User: How does this starting nanobody sit on its target, a DUF3168 domain-containing protein from Pseudomonadota?

Target: MSAERSFHAALLAGLRAGLGAQVNAIVQGPSATAAAPYVELGELLAGDWSTKDAAGRELRSLVLIRDGSDVPDRAQALGDAAEAALSSLGPALGDWRLVSLVLIRRRLVRERPGWLVLLEHRARLLAG

Starting nanobody: QVQLVESGGGLVQAGGSLRLSCAASGIILDDYVNAWYRQDPGKQRALVARIITELDKKYDDSVKGRFTISRDNAKNTVHLQMNSLKPEDTAVYYCNALDDYGETEYWGQGTQVTVSS

Structure prediction before any mutation:
Amino acid sequence: MSAERSFHAALLAGLRAGLGAQVNAIVQGPSATAAAPYVELGELLAGDWSTKDAAGRELRSLVLIRDGSDVPDRAQALGDAAEAALSSLGPALGDWRLVSLVLIRRRLVRERPGWLVLLEHRARLLAG
Amino acid sequence: QVQLVESGGGLVQAGGSLRLSCAASGIILDDYVNAWYRQDPGKQRALVARIITELDKKYDDSVKGRFTISRDNAKNTVHLQMNSLKPEDTAVYYCNALDDYGETEYWGQGTQVTVSS
Repeated sequence: MSAERSFHAALLAGLRAGLGAQVNAIVQGPSATAAAPYVELGELLAGDWSTKDAAGRELRSLVLIRDGSDVPDRAQALGDAAEAALSSLGPALGDWRLVSLVLIRRRLVRERPGWLVLLEHRARLLAG
Repeated sequence: QVQLVESGGGLVQAGGSLRLSCAASGIILDDYVNAWYRQDPGKQRALVARIITELDKKYDDSVKGRFTISRDNAKNTVHLQMNSLKPEDTAVYYCNALDDYGETEYWGQGTQVTVSS
């Protein structure tokens, strides 16, 4: 299984375990039918991160949290829960080892109605 | 003083391409939600595309697959690549920057795009 598929599966499983009881849905890509609050997994961008000794991949991921409240408090709490869930991923992801998972940027964005939290992470994986 | 200055509009034949650019001064575009809107005579401005990050772009259904929004943070510019243009794409196009809290909004002056059949 590719690093991308292994990481994506781990991301989804971690978010379901950490936030599944708190949100109405965790979806892959945009959803016209999901009711807030919900989590959307964005597209993964992938690049080579091989070392002299092992195949490696660098992944950029985006987790989106949408909440419909007029105040940002629940979206922010769900953002905190998502960060916590992601910090527990790995280290073994099938044939790959998660070497690092770093939060690149967190943003809170006003949407009318509601609020959006964006979590962008960089993951680095090595084969074996 | 904040300024958004659009360029790249003009007259093009159907099927052609244009690249719109928006140069910002007084703000850093990466700290804003950036968008392109269009305006038809007698109508309100309508969202064409918006970008929050390179991983989070949204498009009006009528332009999906044909238009691409992008941002160059080094040059503090946002772009709209418009391919496979149709006469119905004719409009004034506006650059927009909205802060993340939805409180401060900036607009450019607009640039005319005209697509002949």

Expert: It lies across target strands rich in arginine and leucine. Every structure and binding outcome here is a computed prediction, not an experimental finding. Numbering runs sequentially along each chain and follows no antibody scheme.

In the binder's CDR1, Asp30 and Asp31 form salt bridges with target Arg105. In CDR2, Ile52 makes a backbone hydrogen bond to target Arg107 and rests against Val109 and Leu118. Binder Leu55 meets target Leu45, Leu62 and Glu120, while binder Asp56 lies against target Leu118. In CDR3, Asp100 engages target Arg107, Val109 and Arg110, and Tyr101 leans on target Trp115. Binder Arg50 and Arg71 sit near like charges, target Arg66 and Arg107 respectively.

User: With that as the baseline, would the nanobody bind better or worse after Leu29Phe and Tyr101Leu?

Expert: Worse, by prediction. Binder position 29 has no stable target contact with either side chain, and Leu101 still touches target Trp115. The contacts do not explain the loss or show which substitution causes it. The baseline stays.

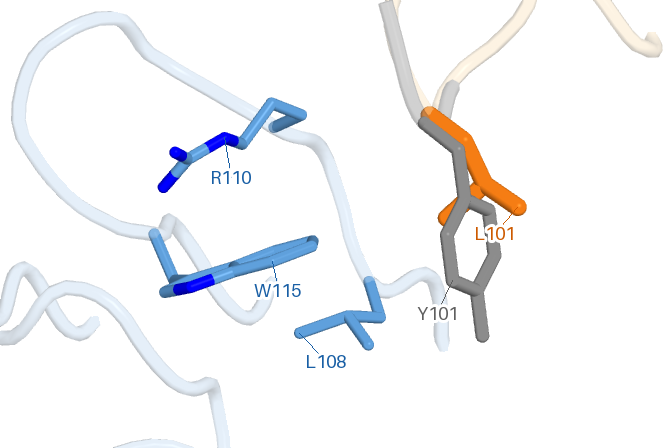
Tyr101Leu beside target Leu108, Arg110 and Trp115, with the old side chain gray, the new one orange and target residues blue. Each close-up shows one of several predicted models, with close polar atoms joined by dashes; some don't hold up in repeat predictions, and the text doesn't count them.

User: Is the effect of Asp100Gly on affinity positive, negative, or null?

Expert: Strongly negative, as modelled. Binder Asp100 forms a salt bridge with target Arg107, rests on Val109 and shares a backbone-to-backbone hydrogen bond with Arg110. The mutant has no reliable pose and is dropped. Glycine removes the charge and loosens the backbone, either of which could unseat CDR3.

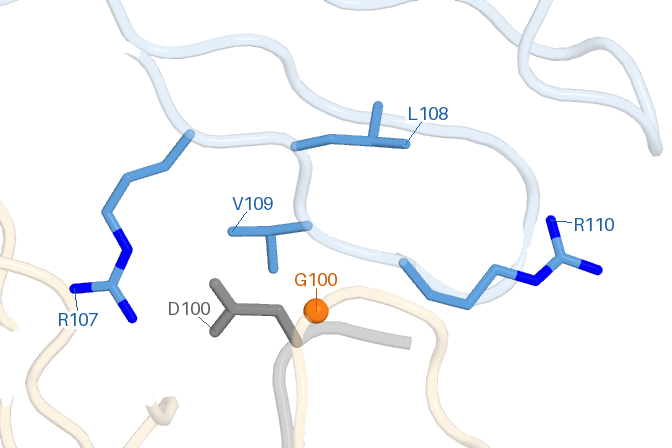
Asp100Gly with target Arg107, Leu108, Val109 and Arg110.

User: What would you expect Asp100Ser to do to binding strength, if anything?

Expert: I would expect it to weaken binding greatly. This mutant cannot be placed with confidence either. Serine is polar and less flexible than glycine, so the shared problem is probably the missing carboxylate opposite target Arg107. The baseline keeps Asp100.

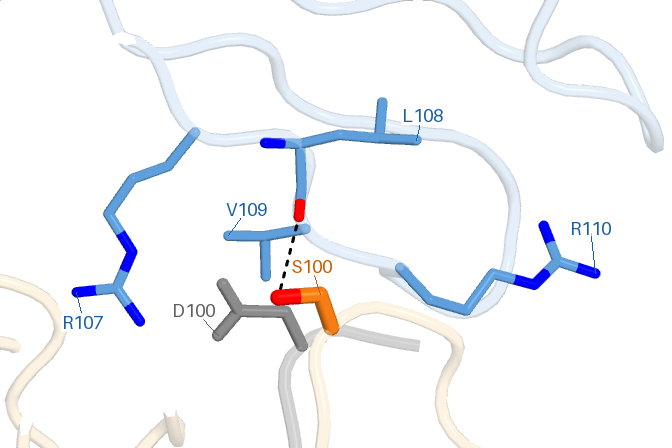
Asp100Ser with target Arg107, Leu108, Val109 and Arg110.

User: Would Tyr32Val with Ile52Thr count as affinity maturation?

Expert: No, predicted affinity erodes sharply. In the baseline, Tyr32 grazes target Arg107, and Ile52 lies against target Val109 and Leu118. A smaller, more polar threonine may suit that hydrophobic patch poorly, but the mutant's pose is uncertain and the substitutions cannot be separated. Neither is kept.

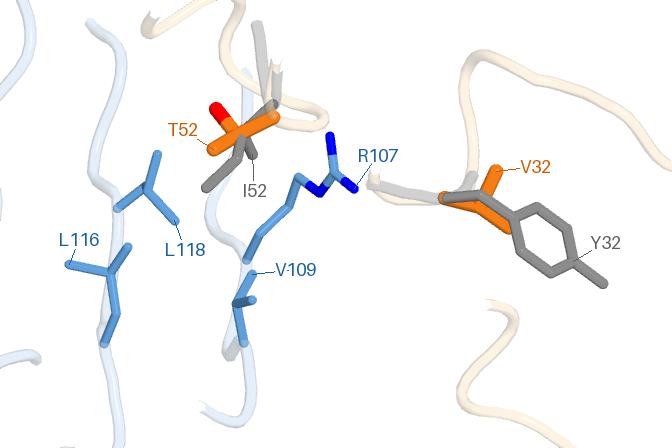
Ile52Thr and Tyr32Val laid onto the earlier pose, with target Arg107, Val109, Leu116 and Leu118.

User: Would Asp31Gln with Gly102Tyr disrupt binding?

Expert: Yes, modelled binding is severely disrupted, and no dependable pose emerges. Glutamine removes the charge that binder Asp31 pairs with target Arg105. Tyrosine adds bulk where binder Gly102 skims target Arg110 and Arg112. Either could be responsible, and the baseline stands.

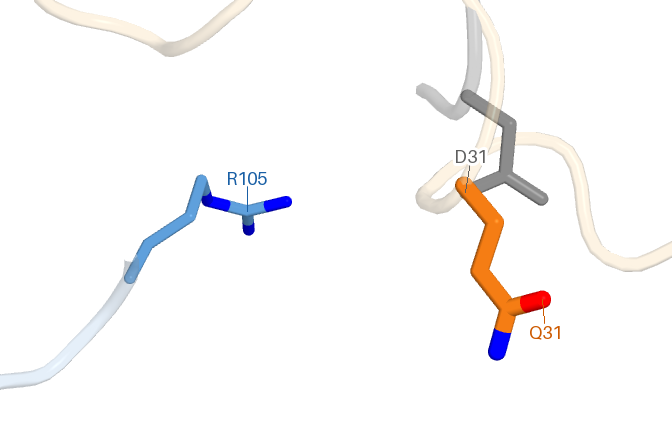
Asp31Gln beside target Arg105.

User: Would the nanobody bind better or worse after Ile52Tyr and Asp56Trp?

Expert: Worse, the predictions say. Binder Tyr52 keeps the backbone bond to target Arg107 and contact with Val109, but trades Leu118 for packing and a hydrogen bond with Glu111. Binder Trp56 spreads over target Leu62, Leu64, Leu116 and Leu118, and binder Arg50 is no longer near target Arg66.

However, target Arg105 loses its salt bridge with binder Asp31 and gains binder Arg71 as a neighbour. The large rings may shift the nanobody at the expense of charge pairing. Both are dropped.

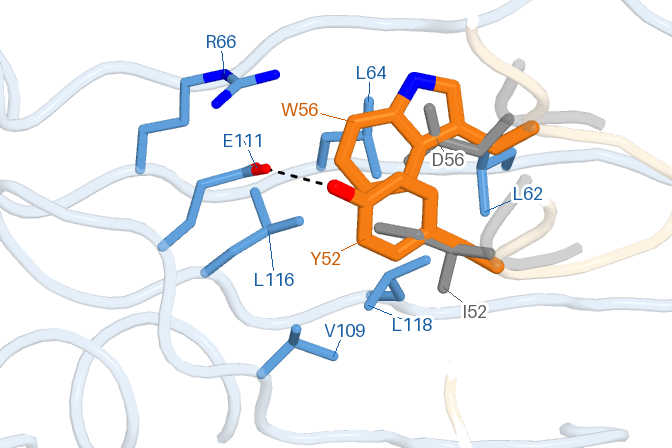
Ile52Tyr and Asp56Trp with target Leu62, Leu64, Arg66, Val109, Glu111, Leu116 and Leu118.

User: Is the effect of Asp31Asn with Tyr32Asn positive, negative, or null?

Expert: Strongly negative for predicted affinity, so the baseline stays. Asparagine resembles binder Asp31 in shape but cannot form its salt bridge with target Arg105. That hints that the charge matters, although the mutant also loses the ring near target Arg107 and gives no trustworthy pose to inspect.

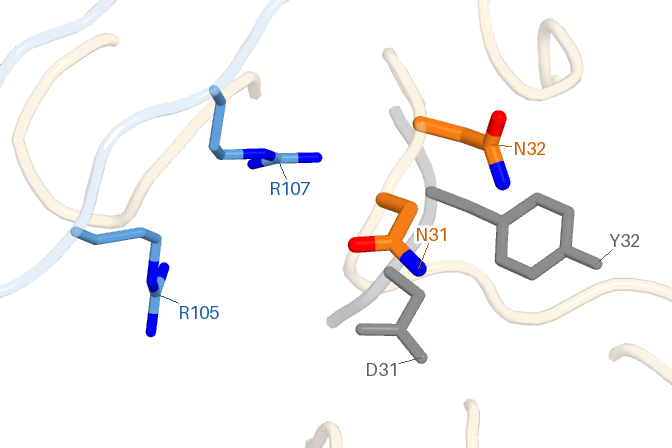
Asp31Asn and Tyr32Asn with target Arg105 and Arg107.

User: What would you expect Val33Ile to do to binding?

Expert: Strengthen it, going by the prediction. Both side chains only brush target Arg107 and Val109, and binder Ile52 loses its packing against target Val109, so the contacts offer no clear reason. The extra carbon may help the binder's own loops settle. This mutant becomes the baseline.

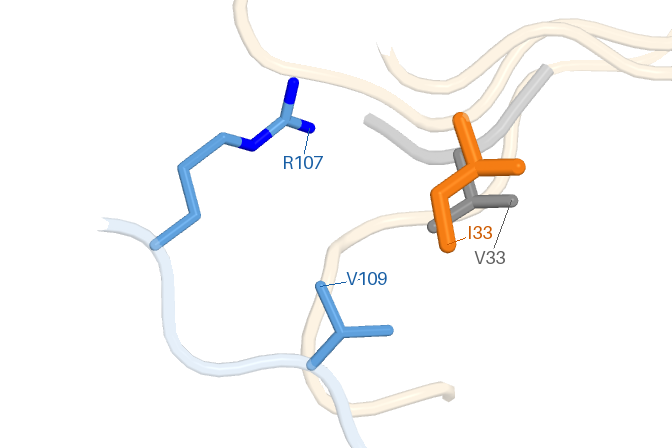
Val33Ile near target Arg107 and Val109.

User: Would Thr53Ile with Gly102Ser be an affinity-maturing change?

Expert: No, computed affinity falls steeply. Binder Thr53 lightly touches target Leu62, Arg107 and Glu120, as binder Gly102 does target Arg110 and Arg112. These spots may have little room for larger residues, but the mutant cannot be reliably placed, and the cause stays open. Neither substitution carries forward.

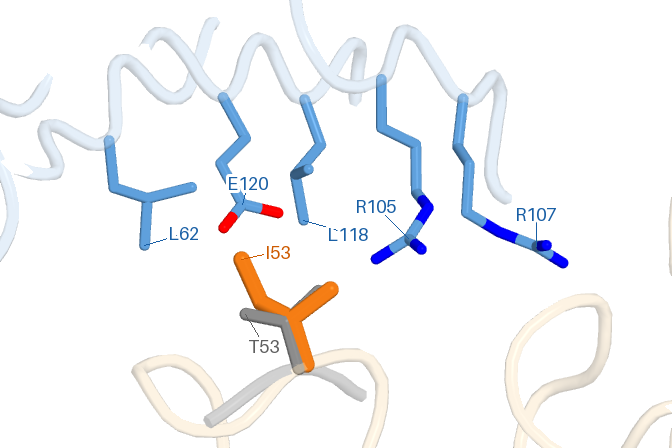
Thr53Ile with target Leu62, Arg105, Arg107, Leu118 and Glu120.

User: Would Ile28Thr with Asp56Tyr disrupt binding?

Expert: No, the pair enhances predicted binding and joins the baseline. Binder Asp56 lies against target Leu62 and Leu118, a greasy setting for a charge. Tyrosine keeps those contacts, adds target Leu64 and hydrogen bonds to target Arg66, which is no longer close to binder Arg50.

A ring with a polar tip plausibly suits leucines bordered by arginine. Binder position 28 makes no lasting contact before or after, though it may still contribute.

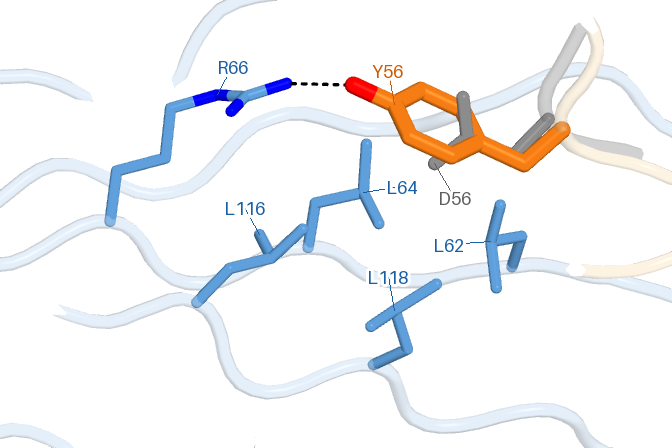
Asp56Tyr with target Leu62, Leu64, Arg66, Leu116 and Leu118.

User: Would binding be better or worse after Arg50His and Leu98Lys?

Expert: Better, as modelled, making this the new baseline. Neither position holds a steady contact with the target in either form. Elsewhere, binder Glu54 gains packing against target Leu45 and a salt bridge with Arg60. The effect looks indirect, perhaps through loop positioning, and cannot be assigned to one substitution.

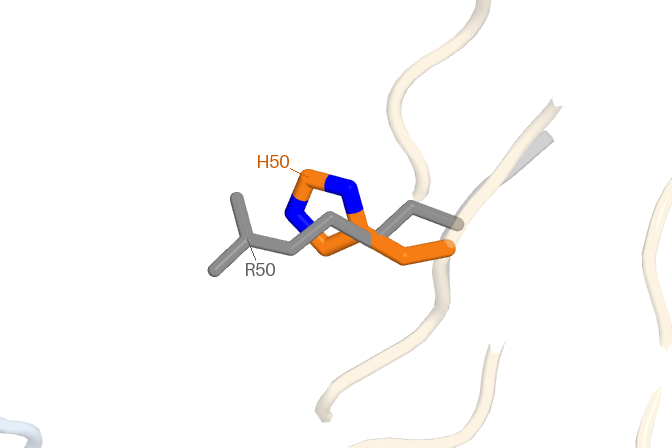
Arg50His, with no target residue close enough to draw.

User: Is the effect of Thr53Ser with Tyr56Trp positive, negative, or null?

Expert: Negative for computed affinity. In this baseline, Tyr56 also reaches target Leu116. Tryptophan keeps target Leu62, Leu64 and Leu118 but loses Leu116 and the hydrogen bond to Arg66. Binder Ser53 also gives up a glancing contact with target Arg107. Tyrosine's hydroxyl may be worth more than a larger ring, though the pair does not isolate that. The baseline holds.

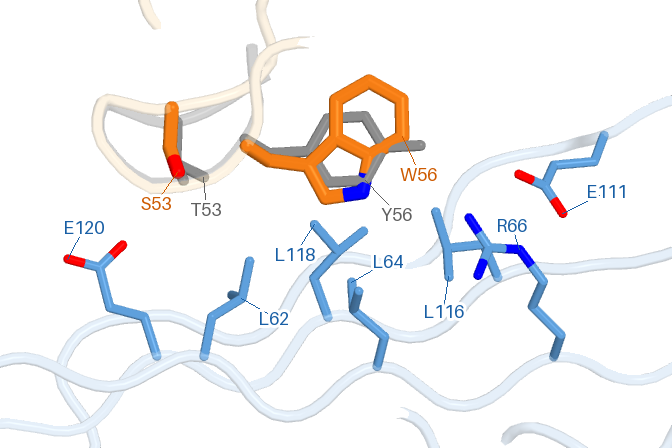
Tyr56Trp and Thr53Ser with target Leu62, Leu64, Arg66, Glu111, Leu116, Leu118 and Glu120.

User: What would you expect Asp30Gly to do to binding, if anything?

Expert: Probably nothing, as predicted binding is about the same. The salt bridge with target Arg105 goes, but the backbone hydrogen bonds to target Arg105 and Arg107 persist. This position seems to work mainly through its backbone. The baseline keeps Asp30.

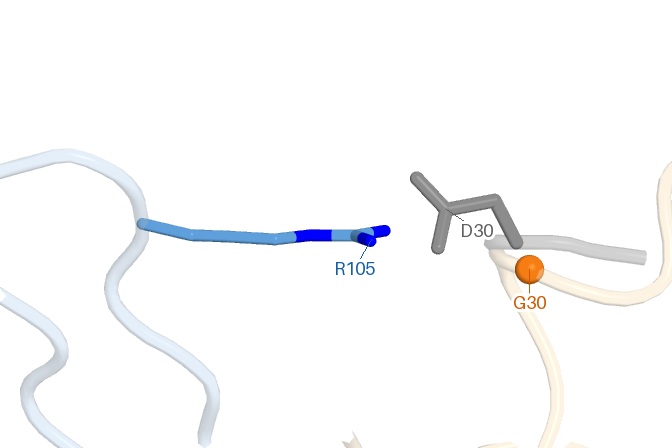
Asp30Gly beside target Arg105.

User: Would Glu54Gln count as affinity maturation?

Expert: No, modelled affinity stays flat, and the baseline is unchanged. Glutamine loses both the packing against target Leu45 and the salt bridge with Arg60. Those contacts apparently add little, which casts doubt on them as the explanation for the gain from Arg50His and Leu98Lys.

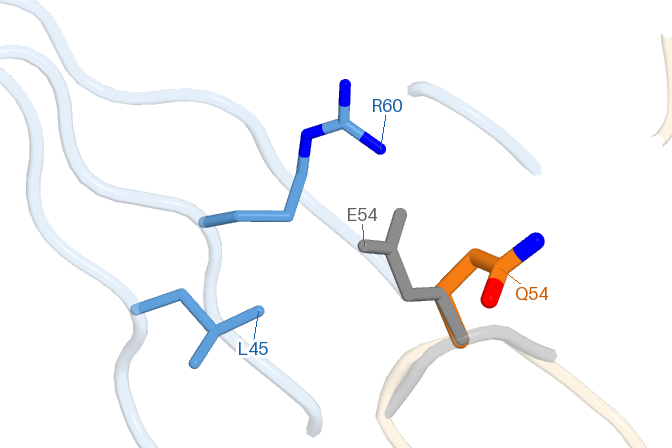
Glu54Gln with target Leu45 and Arg60.

User: Would Asp30Glu disrupt binding?

Expert: No, predicted binding looks undisturbed. The longer acid loses the salt bridge with target Arg105 despite keeping its charge, while the backbone bonds to target Arg105 and Arg107 remain. This agrees with the glycine mutant, and the baseline stays.

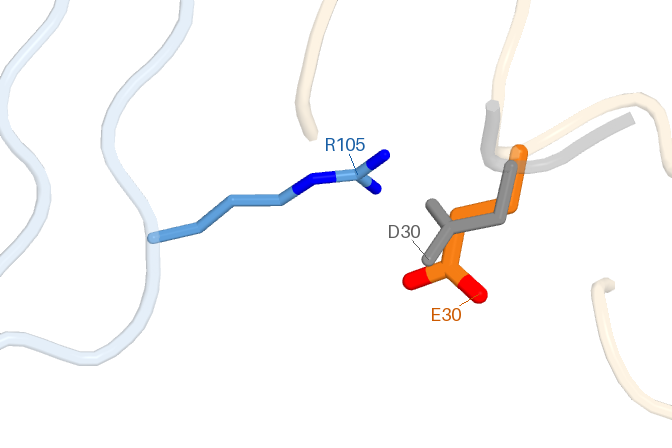
Asp30Glu beside target Arg105.

User: Would the nanobody bind better or worse after Ile33Thr and Leu55Met?

Expert: Worse, by prediction, so neither is kept. Binder Thr33 still grazes target Arg107 and Val109. Binder Met55 retains leucine's contacts with target Leu45, Arg60, Ser61, Leu62 and Glu120, and adds Glu43. Binder Ile52 regains target Val109, and binder Gly102 gains a backbone hydrogen bond to target Arg112.

Against that, binder Glu54 loses its contacts and binder Arg71 approaches target Arg105. The contacts give no clear verdict. Since isoleucine improves on valine at 33, a smaller, polar residue there is a plausible cost.

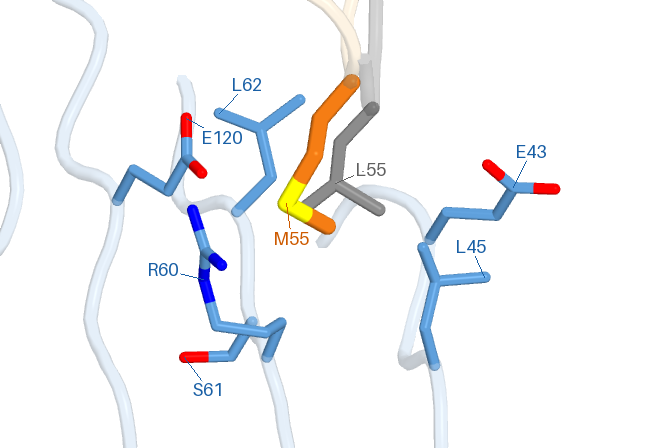
Leu55Met with target Glu43, Leu45, Arg60, Ser61, Leu62 and Glu120.

User: Is the effect of Asp30Lys with Tyr101Leu positive, negative, or null?

Expert: About null for predicted affinity, leaving the baseline in place. Binder Lys30 puts a positive charge near target Arg105 yet keeps the backbone bonds, and binder Arg71 is no longer close to target Arg107. Binder Leu101 only brushes target Leu108 and Trp115, where tyrosine packs against both. This tolerance hints that Leu29Phe is the cost in the first mutant, although the backgrounds differ.

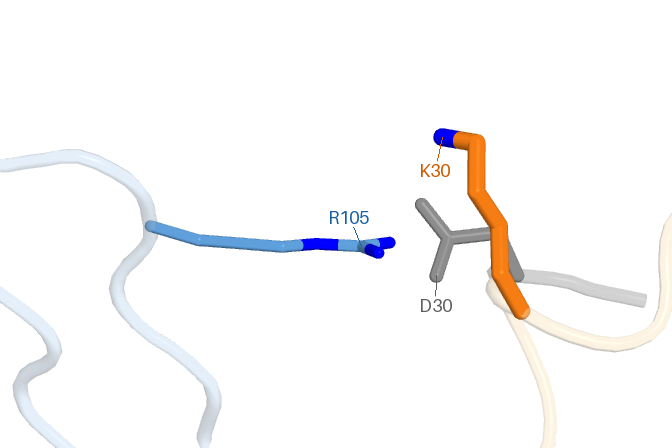
Asp30Lys beside target Arg105.

User: What would you expect Glu54Trp to do to binding strength?

Expert: Weaken it greatly, according to the prediction. Tryptophan lies against target Leu45 and Arg60 and hydrogen bonds to Glu120, but loses the salt bridge with Arg60. Glutamine loses that bridge without penalty, so bulk is the likelier problem, though the contacts do not show how. The mutant is dropped.

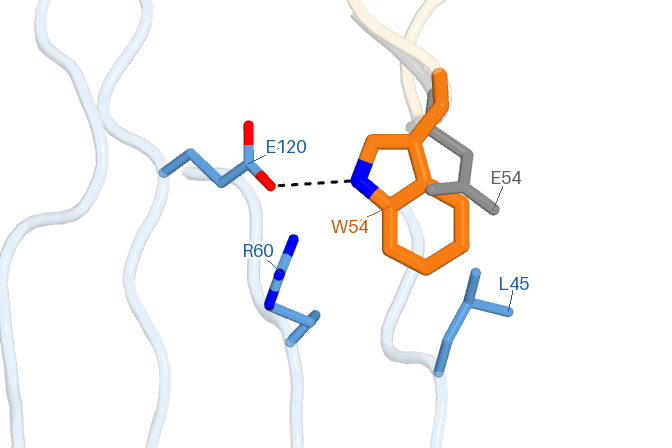
Glu54Trp with target Leu45, Arg60 and Glu120.

User: Which design is best overall?

Expert: The one carrying Ile28Thr, Val33Ile, Arg50His, Asp56Tyr and Leu98Lys. It is predicted to bind far better than the start, with a confidently modelled interface.

Final nanobody: QVQLVESGGGLVQAGGSLRLSCAASGITLDDYINAWYRQDPGKQRALVAHIITELYKKYDDSVKGRFTISRDNAKNTVHLQMNSLKPEDTAVYYCNAKDDYGETEYWGQGTQVTVSS

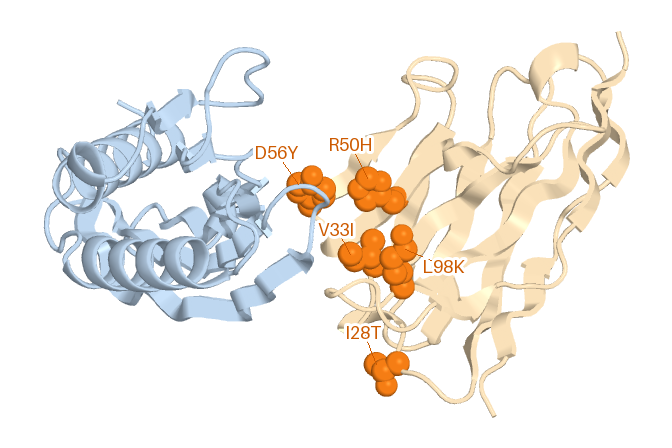
The whole final complex, with the target pale blue, the binder pale orange and side chains that differ from the start as orange spheres.

User: What does this target want from a binder?

Expert: The predictions favor well-placed acids facing its arginines and hydrophobic side chains over its leucines. The clearest need is binder Asp100 opposite target Arg107. Binder Asp31 opposite target Arg105 also looks valuable, though that evidence comes from paired substitutions. Binder position 30 bonds through its backbone and accepts varied side chains.

In CDR2, the favored arrangement has Ile52 against target Leu118, Leu55 against target Leu45 and Leu62, and Tyr56 covering the leucine patch while bonding to target Arg66. With little or no direct contact, the binder also benefits from Ile33 and from His50 together with Lys98.

The predictions argue against removing the binder's acid at 100 or placing tryptophan at 54. Less certainly, they discourage tryptophan at 56 and replacing Tyr32, Ile52, Thr53 or Gly102. Extra contacts alone are a poor guide, since several mutants gain them and still lose predicted affinity.